# An antibody Fv against a bacterial MIP18 family-like domain

The target was a bacterial protein containing a MIP18 family-like domain, and the sequence used may represent just one domain of it.

Target sequence: MNTPKKKIQEIKNQLKQVLDPELKVNIVDLGLVYNIAYDLAQRKVHIQMTLTTIGCPLGPMIEKEVKEKLKDIEGIKEIEVELVWEPAWNQNMITEEGKQQLKFGW

Starting Fv: VH: EVQLVESGGGLVQPGGSLRLSCAASGFTFRDYVITWVRQAPGKGLEWIGYIRYDLGTIYYASWAKSRSTISRDTSKNTVYLQMGSLRAEDMAVYYCARSPGSSIFYFDAWGQGTTVTVSS VL: AIRMTQSPSSFSASTGDRVTITCQASESILDILSWYQQKPGKAPKLLIYYTDKLASGVPSRFSGSGSGTDFTLTISSLQPEDFATYYCAQLILKQSHYWVFGGGTKVEIK

This is the structural model for those sequences.
């Protein structure tokens, strides 16, 4: 695997440790992460993501947790989290793993 | 023993307001979501709103949000419902119910309810 | 907003009957629906959660099933204490979180 693909998978694995504090399911399996981009030259990560509700006051908390989970990854100098509202999130974006976590309280 | 106890019901005037309390015994609200549900005489269950006690995040039914306030007092292990501009259709039994904070998708306990009567 | 339609709204049955109550969502929903029993003058009581999981202390004659838009509560052999009103409910996760209840199904003695 080339370095960008391996780095994106590593970032995704770390994002699976970031929980939505209301639903107690990780943001990847909730389908909240729309895009992960890694610029090798700039060593910059761009996370495009949403929340389950527009204007959720927990946005800054979740952004902080994302940055905390990614800060120690080798080859990352800068982390940008962009909150987007299009496409609108809905419960059909939850992965099968996320649906199991909802039912078993992970 | 887990119990939720609603209080503050009674007779109110049209255009008036209500302030209901939901007190916990046998558990602390910190790890729970608390939901207000009402039931008009001979009618079904109607969701009003809920509060995630630890985070303080609140959601309301669309019909309720313009005239309702759900709040908590963390020092008293108590959740409140305040509703203004009362009408005849607000006459109901008001329940609080809890959901585990780890799995908010069902109500595992309900209070016995408090009755609000709106005079003509 | 998503609506839940319960059917029938009421019916009469005899002890020992198999009873099936349906809950239909206006669009596909998650497999996390719950069922509640309410007797006159009493608060609702949880029977089934996560569509098909029996709550603690609920007799095994109760069962739930379904997915997508169609969900059912079944009582395999109706007992005298089962004459009550039954409600389905689910928390909907959209741009705002909200609870939807079915309209209720009243099971009456024949």
């Amino acid at each position: 695997m080339n370095t960008p693909k391996k780095k994106i998978q590593e970032i995704k694995n770390q994002l699976k440790q970031v929980l939505d504090p209301e639903l107690k399911v990780n943001i990847v399996d909730l389908g909240l992460v729309y895009n992960i981009a890694y610029d090798l030259a700039q060593r910059k990560v761009h996370i495009q993501m949403t929340l389950t509700t527009i204007g959720c006051p927990l946005g800054p908390m979740i952004e902080k947790e994302v940055k905390e989970k990614l800060k120690d990854i080798e080859g990352i100098k800068e982390i940008e989290v962009e909150l987007v509202w299009e496409p609108a999130w809905n419960q059909n974006m939850i992965t099968e793993e996320g649906k199991q976590q909802l039912k078993f309280g992970w | 023993e887990v119990q939720l106890v609603e209080s503050g019901g009674g007779l109110v005037q049209p255009g008036g307001s209500l302030r209901l309390s939901c007190a916990a015994s046998g558990f602390t609200f910190r790890d729970y979501v608390i939901t207000w549900v009402r039931q008009a005489p001979g009618k079904g269950l109607e969701w009003i709103g809920y509060i995630r006690y630890d985070l303080g995040t609140i959601y309301y039914a669309s019909w309720a949000k313009s005239r309702s306030t759900i709040s908590r007092d963390t020092s008293k292990n108590t959740v409140y419902l305040q509703m203004g501009s009362l009408r005849a259709e607000d006459m109901a039994v008001y329940y609080c119910a809890r959901s585990p904070g780890s799995s908010i998708f069902y109500f595992d306990a309900w209070g016995q309810g408090t009755t609000v009567t709106v005079s003509s | 907003a998503i609506r839940m339609t319960q059917s029938p709204s009421s019916f009469s049955a005899s002890t020992g009957d198999r009873v099936t109550i349906t809950c239909q969502a206006s669009e596909s929903i998650l497999d996390i629906l719950s069922w509640y029993q309410q007797k006159p003058g009493k608060a609702p009581k949880l029977l089934i959660y996560y569509t098909d999981k029996l709550a603690s202390g609920v007799p095994s004659r109760f069962s739930g099933s379904g997915s997508g838009t169609d969900f059912t509560l079944t009582i395999s052999s109706l007992q005298p204490e089962d004459f009550a009103t039954y409600y389905c409910a689910q928390l909907i996760l959209k741009q705002s979180h909200y609870w939807v209840f079915g309209g209720g199904t009243k099971v009456e003695i024949k």

The site combined loops around E22, T53 and W89 with a C-terminal stretch including L102 and K103. Binder residues carry the prefix H: (heavy) or L: (light), target residues have none, and numbering is sequential along each chain. Every structure and binding effect described here was predicted by computation, not measured.

At the start, CDR-H2 gathered around E22, CDR-H3 touched L23 and L102, CDR-L1 and CDR-L2 met K103, and CDR-L3 reached T52, T53 and W89. Each trial modified the running best.

## The heavy chain at E22 and L102

For binding to the target, H:Y59H+H:S102G was predicted to be beneficial. In CDR-H2, histidine kept the tyrosine's hydrogen bond to E22 with less packing against E22 and T53. In CDR-H3, the glycine only grazed the target, as serine had. H:I104 also left L23, so the contacts did not explain the gain. Both changes were carried forward.

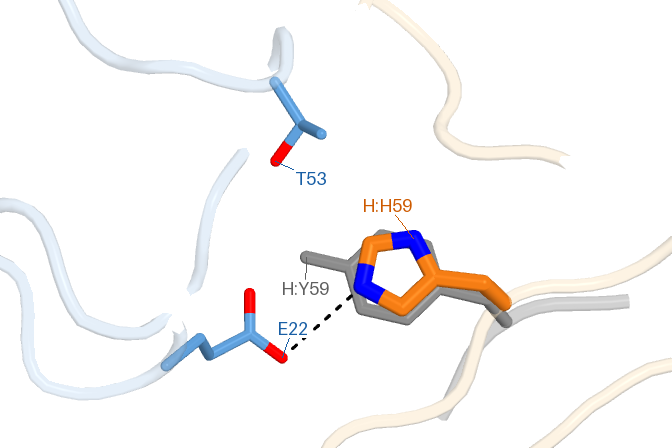
H:Y59H beside E22 and T53, with the old side chain in gray, the new one in orange and target residues in blue. The close-ups each come from a single predicted structure, whose polar contacts are dashed; the text follows the consensus of the predictions, so the two can differ.

Consider H:F105L. Relative to the running best, the computed affinity was raised. Phenylalanine had packed against L102, whereas leucine reached both L102 and K103. H:I104 returned to L23, and L:Y50 gained contact with F104. A smaller, flexible hydrophobic side chain probably fitted this helix better, and the change was kept.

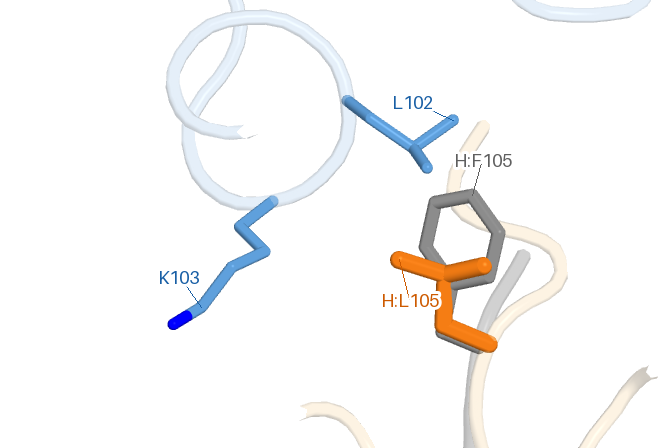
H:F105L with L102 and K103.

## The light chain at T53 and K103

If tested, L:H97R would be expected to fall behind the running best. This CDR-L3 histidine had rested on T52 and T53, while arginine instead formed salt bridges with D20 and E22 and touched L23. Meanwhile, L:L93 lost its backbone hydrogen bond to Q91, and L:L30 left K99. The new charge pairs apparently did not repay the disturbed fit.

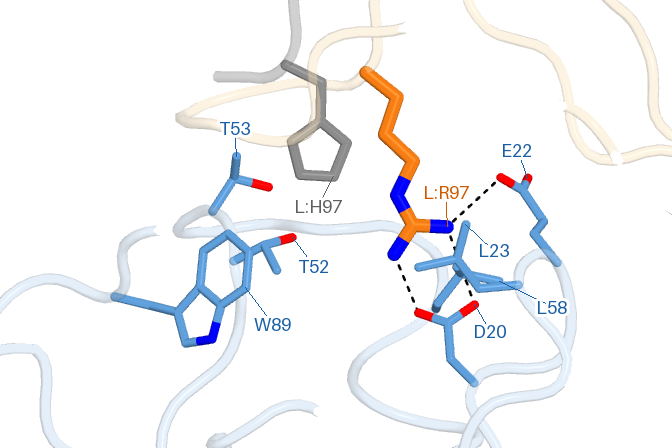
L:H97R among D20, E22, L23, T52 and T53.

Relative to the running best, L:I32T made a far poorer binder in the model. The CDR-L1 isoleucine had packed against K103, but threonine found no lasting contact. The pose shifted, and L:H97 left T52. In this background, the larger nonpolar side chain seemed to help seat the antibody.

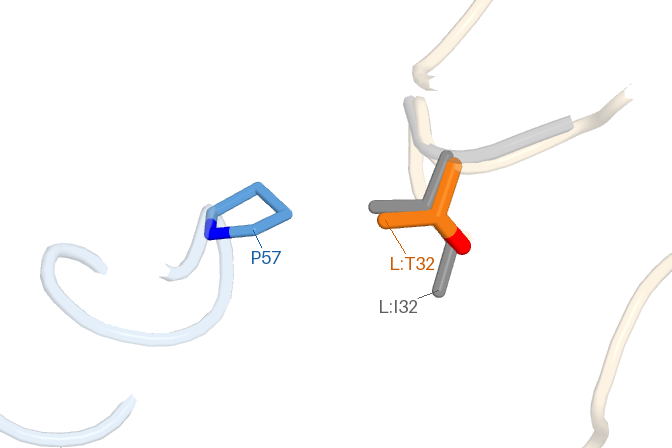
L:I32T near P57, with the old binder superimposed on the new pose.

Combining the two as L:I32T+L:H97R was predicted to be very harmful. The antibody adopted a different pose, with threonine against P57 instead of K103. Arginine exchanged T52 and T53 for hydrogen bonds to the backbone of E22 and L23, so neither position kept its former partners.

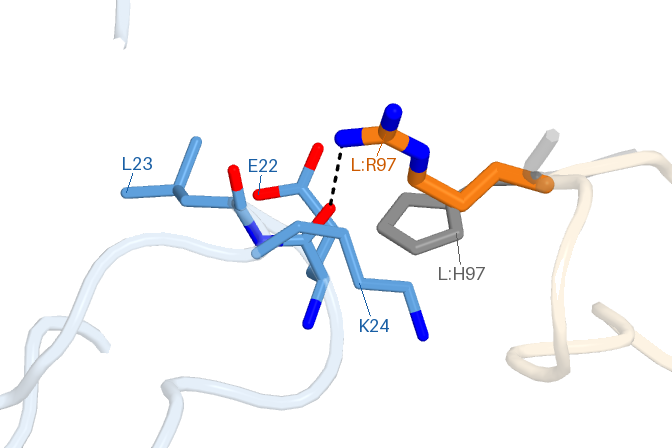
L:H97R near E22, L23 and K24, with the old binder superimposed on the new pose.

The next trial was H:L105Y+L:I32F, and the modelled affinity was lowered. Phenylalanine extended the contact at K103 to K99 and L102, but tyrosine retained only L102, and H:I104 lost L23. Two aromatic rings may have crowded the same helix, although neither was tried alone.

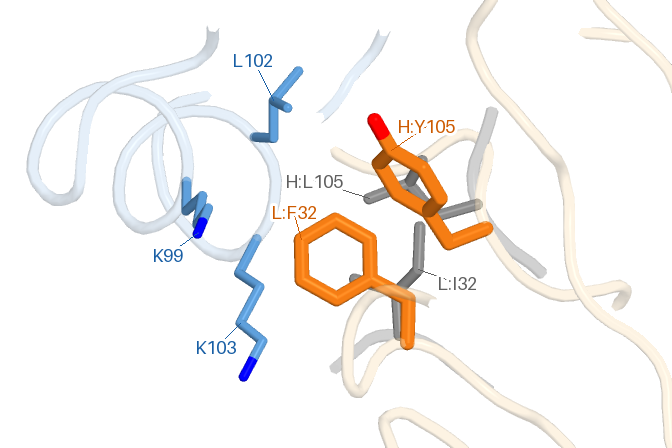
L:I32F and H:L105Y against K99, L102 and K103.

## Around the E22 and W89 loops

H:H59R+H:I104V+L:S28G would be expected to come out far behind the running best. Arginine replaced the histidine's hydrogen bond to E22 with a salt bridge and bonded to T53, but H:L55 and H:T57 lost their hold on E22. Valine scarcely reached L23, and position L:28 remained marginal. Disruption around E22 was a plausible cause, though the changes were not separated.

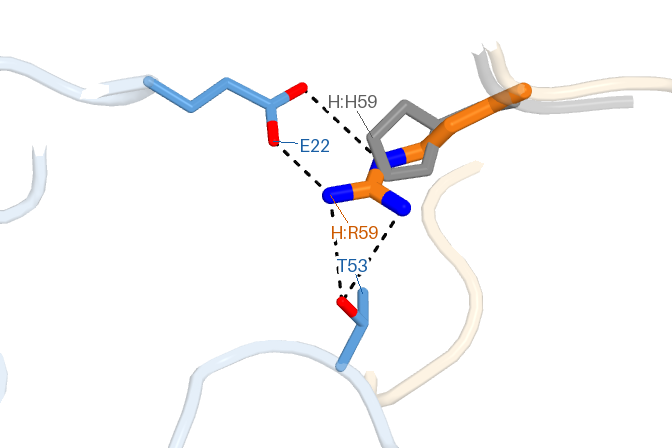
H:H59R with E22 and T53.

Relative to the running best, H:F29D+H:P100S+H:I104P gave a roughly equivalent binder by prediction. Positions H:29 and H:100 had no stable target contact before or after. Proline at H:104 gave up the isoleucine's packing on L23, while H:D31 gained a salt bridge with K24. Either the L23 contact mattered little or its loss was offset. The running best stayed unchanged.

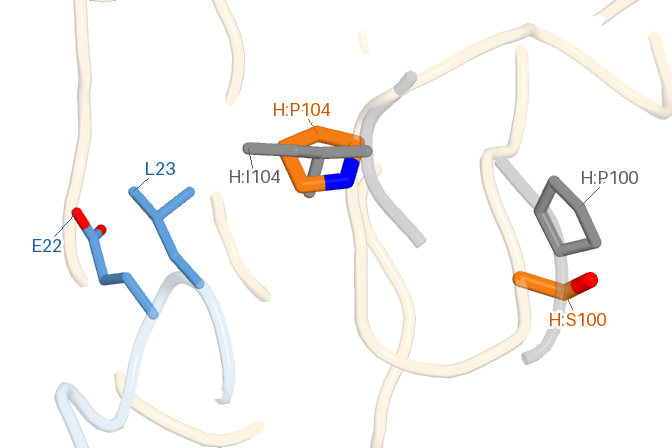
H:I104P and H:P100S, shown with E22 and L23.

For computed binding, H:L105Y+L:I32Y+L:Q95Y was severely harmful. No reliable pose emerged, so the new contacts could not be read. The CDR-L3 glutamine had hydrogen-bonded to T50 and the L51 backbone while nestling against T53, I54, A88 and W89. Tyrosine may have been too bulky there, but the other two rings could also have been responsible.

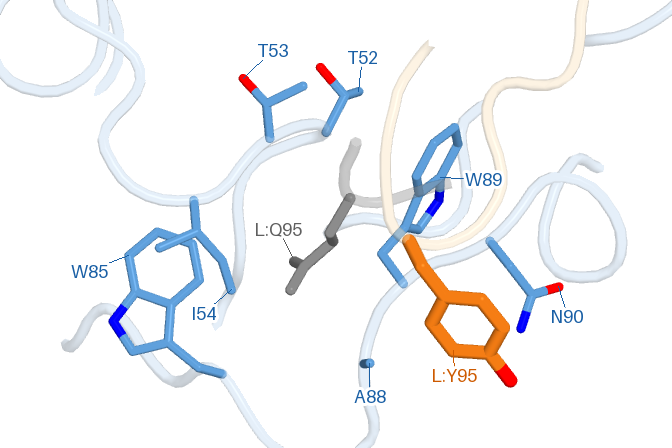
L:Q95Y among T53, I54, A88 and W89, with the variant superimposed on the earlier pose.

Consider H:R52W+H:T57H+L:S28N. The predicted affinity fell. Tryptophan removed a positive charge near K24 and hydrogen-bonded to E22. Histidine kept the threonine's bond to E22 but packed against P57 instead of E22 and L58, and asparagine at L:28 stayed peripheral. H:L55 lost P21 and E22, suggesting that the rings displaced a useful neighbor.

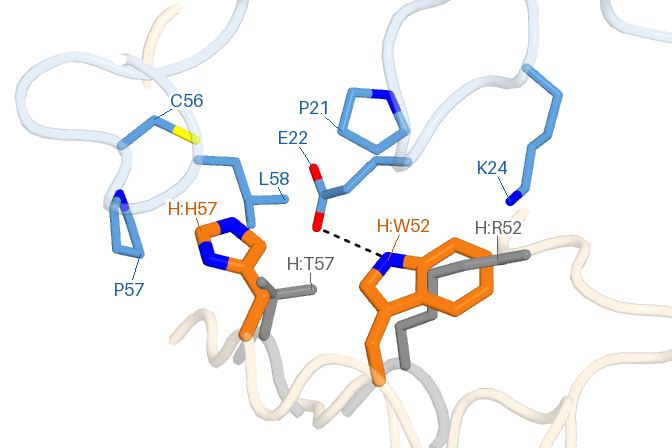
H:T57H and H:R52W near P21, E22, K24, P57 and L58.

If tested, H:L105V+L:L30A should trail the running best by a wide margin, according to the model. The leucines had covered L102 and K103 from CDR-H3, and Q91 and K99 from CDR-L1. Their shorter replacements merely brushed L102 and Q91, and the pose shifted. Nonpolar character without sufficient reach was apparently not enough.

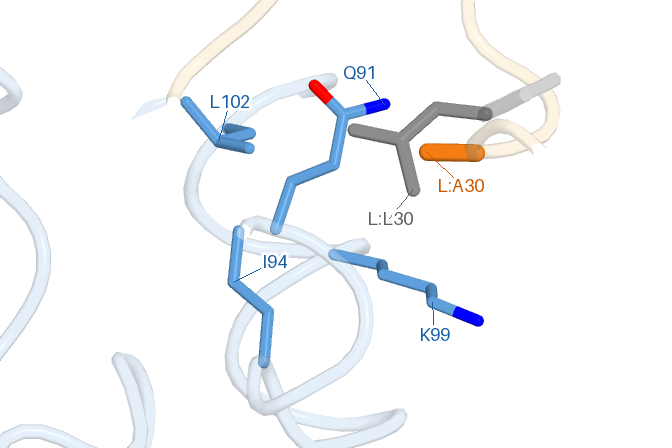
L:L30A with Q91, I94, K99 and L102.

H:L55F made the Fv a poorer predicted binder than the running best. Leucine had packed against P21 and E22, whereas phenylalanine kept P21 but turned to L58 and M61. H:D54 gained a salt bridge with K24, and L:H97 lost T53. The compact leucine probably suited the E22 loop better.

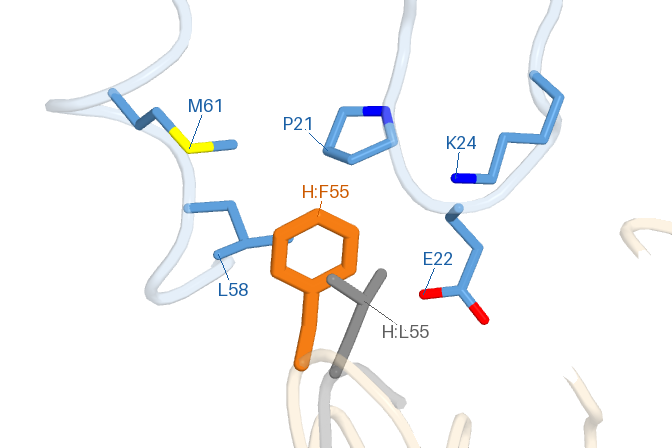
H:L55F among P21, E22, K24, L58 and M61.

## The CDR3 loops and the edges of the site

H:S103G+L:I32T+L:K94G was computed to be beneficial. This time threonine kept the contact with K103. The glycines, which replaced residues with little or no target contact, only skimmed the surface themselves. However, H:P100 now packed against W106 and L:H97 hydrogen-bonded to T52, although L:Q95 lost W89. Since L:I32T alone had been damaging, one or both glycines probably let the CDR3 loops settle in a way that accommodated it. All three changes were carried forward.

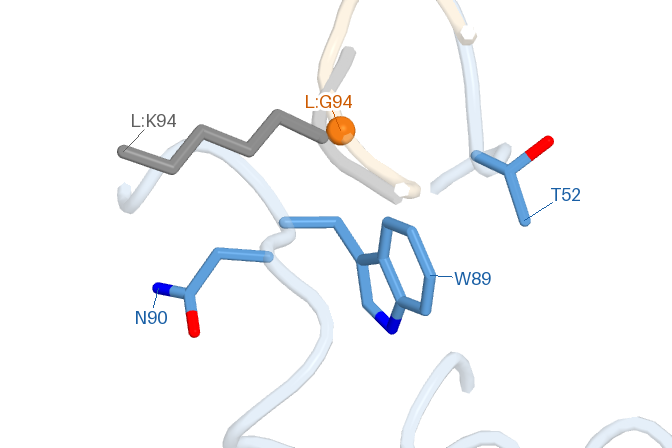
L:K94G near T52, W89 and N90.

With H:D54V, the modelled affinity was neither appreciably raised nor lowered. Neither aspartate nor valine made a stable target contact from this CDR-H2 position, and the added packing of H:L55 on L58 brought no evident benefit. The aspartate was retained.

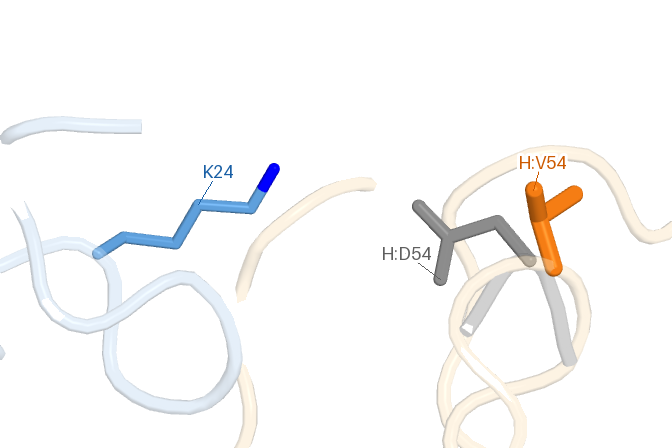
H:D54V near K24.

H:H59Y+H:P100S+H:G103S would be expected to come out behind the running best. Tyrosine restored packing on E22 and T53, and serine at H:103 bonded to the K103 backbone. However, H:100 lost W106, H:I104 lost L23, and L:H97 lost its bond to T52. H:P100S had been tolerated in an earlier combination, before the proline touched W106, so it may have cost more here.

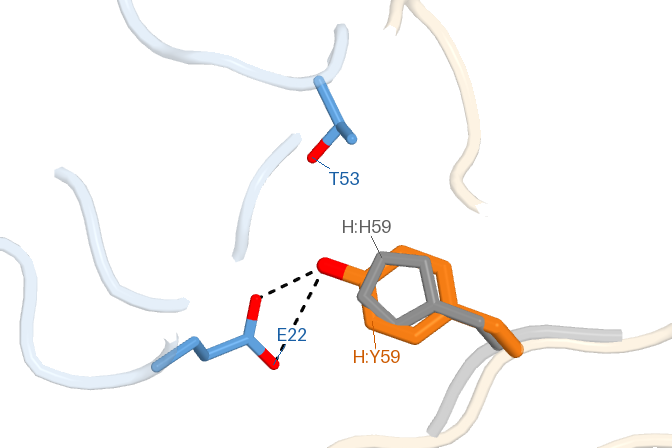
H:H59Y with E22 and T53.

Relative to the running best, L:Y50Q gave a poorer binder in the prediction. In CDR-L2, glutamine preserved the tyrosine's packing on K103 and its hydrogen bond to that residue's backbone. It lost F104, however, and H:P100 lost W106. The ring therefore seemed to supply aromatic packing that a polar side chain could not replace.

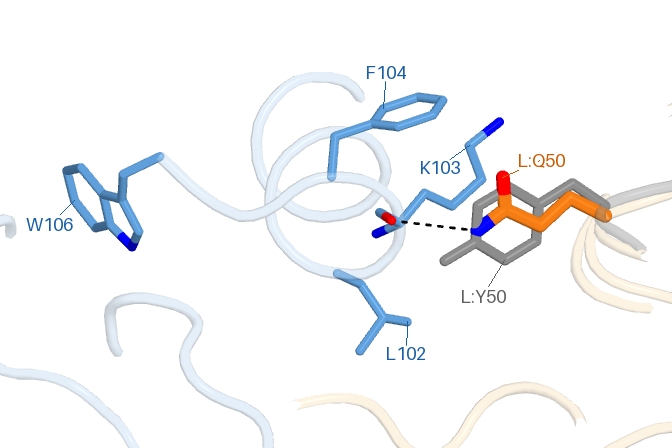
L:Y50Q with L102, K103, F104 and W106.

For predicted binding, H:G101Y was inconsequential. Like the glycine, tyrosine at this CDR-H3 position only grazed W106, so the extra bulk added no real interface. The change was not kept.

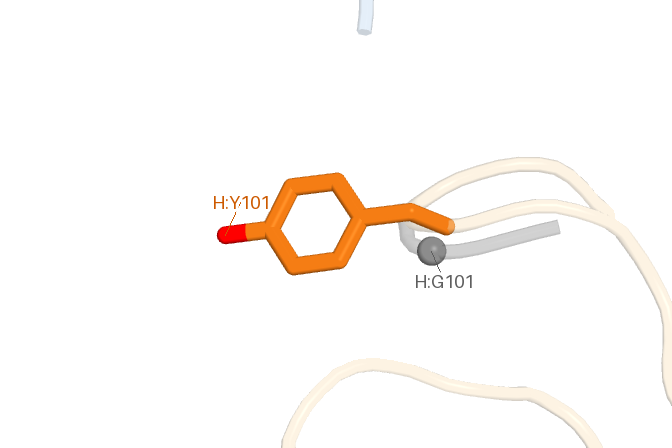
H:G101Y, with no target residue close enough to be drawn.

## The whole interface

The best design overall carried H:Y59H+H:S102G+H:S103G+H:F105L+L:I32T+L:K94G. It was predicted to bind far better than the starting Fv, with a confidently modelled interface.

Final Fv: VH: EVQLVESGGGLVQPGGSLRLSCAASGFTFRDYVITWVRQAPGKGLEWIGYIRYDLGTIHYASWAKSRSTISRDTSKNTVYLQMGSLRAEDMAVYYCARSPGGGILYFDAWGQGTTVTVSS VL: AIRMTQSPSSFSASTGDRVTITCQASESILDTLSWYQQKPGKAPKLLIYYTDKLASGVPSRFSGSGSGTDFTLTISSLQPEDFATYYCAQLILGQSHYWVFGGGTKVEIK

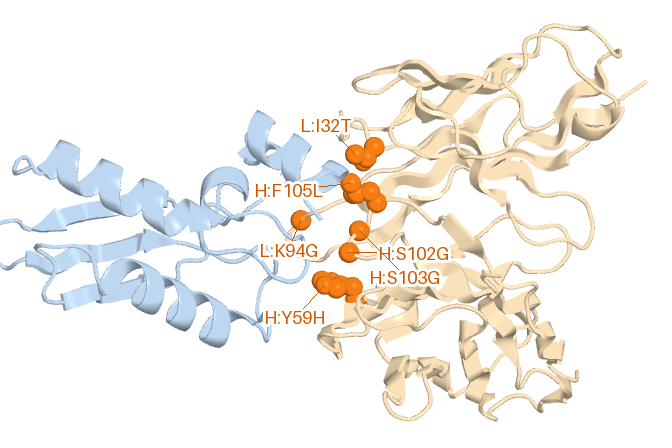
The final complex, with the target in pale blue, the binder in pale orange and side chains that differ from the start as orange spheres.

At E22, the predictions favored hydrogen bonds from H:T57 and H:H59, flanked by H:R52 and the compact H:L55. Along the C-terminal stretch, they favored leucine at H:105 and L:30, a salt bridge from L:D31 to K103, the L:Y50 ring against F104, and H:P100 against W106. Between these patches, the best model placed L:L93 on L23 and W89, L:Q95 against I54 and A88, and L:H97 at T52 and T53.

Glycines at H:102, H:103 and L:94 were favored as parts of combinations, and threonine at L:32 only alongside the latter two. Positions H:54 and H:101 tolerated the substitutions tried.

The predictions disfavored designs that brought new arginines or larger rings to E22, crowded the L102 helix with aromatics, or shortened both leucines facing the C-terminal stretch. Overall, this target appeared to reward side chains that fitted without displacing their neighbors more than it rewarded added salt bridges or bulk.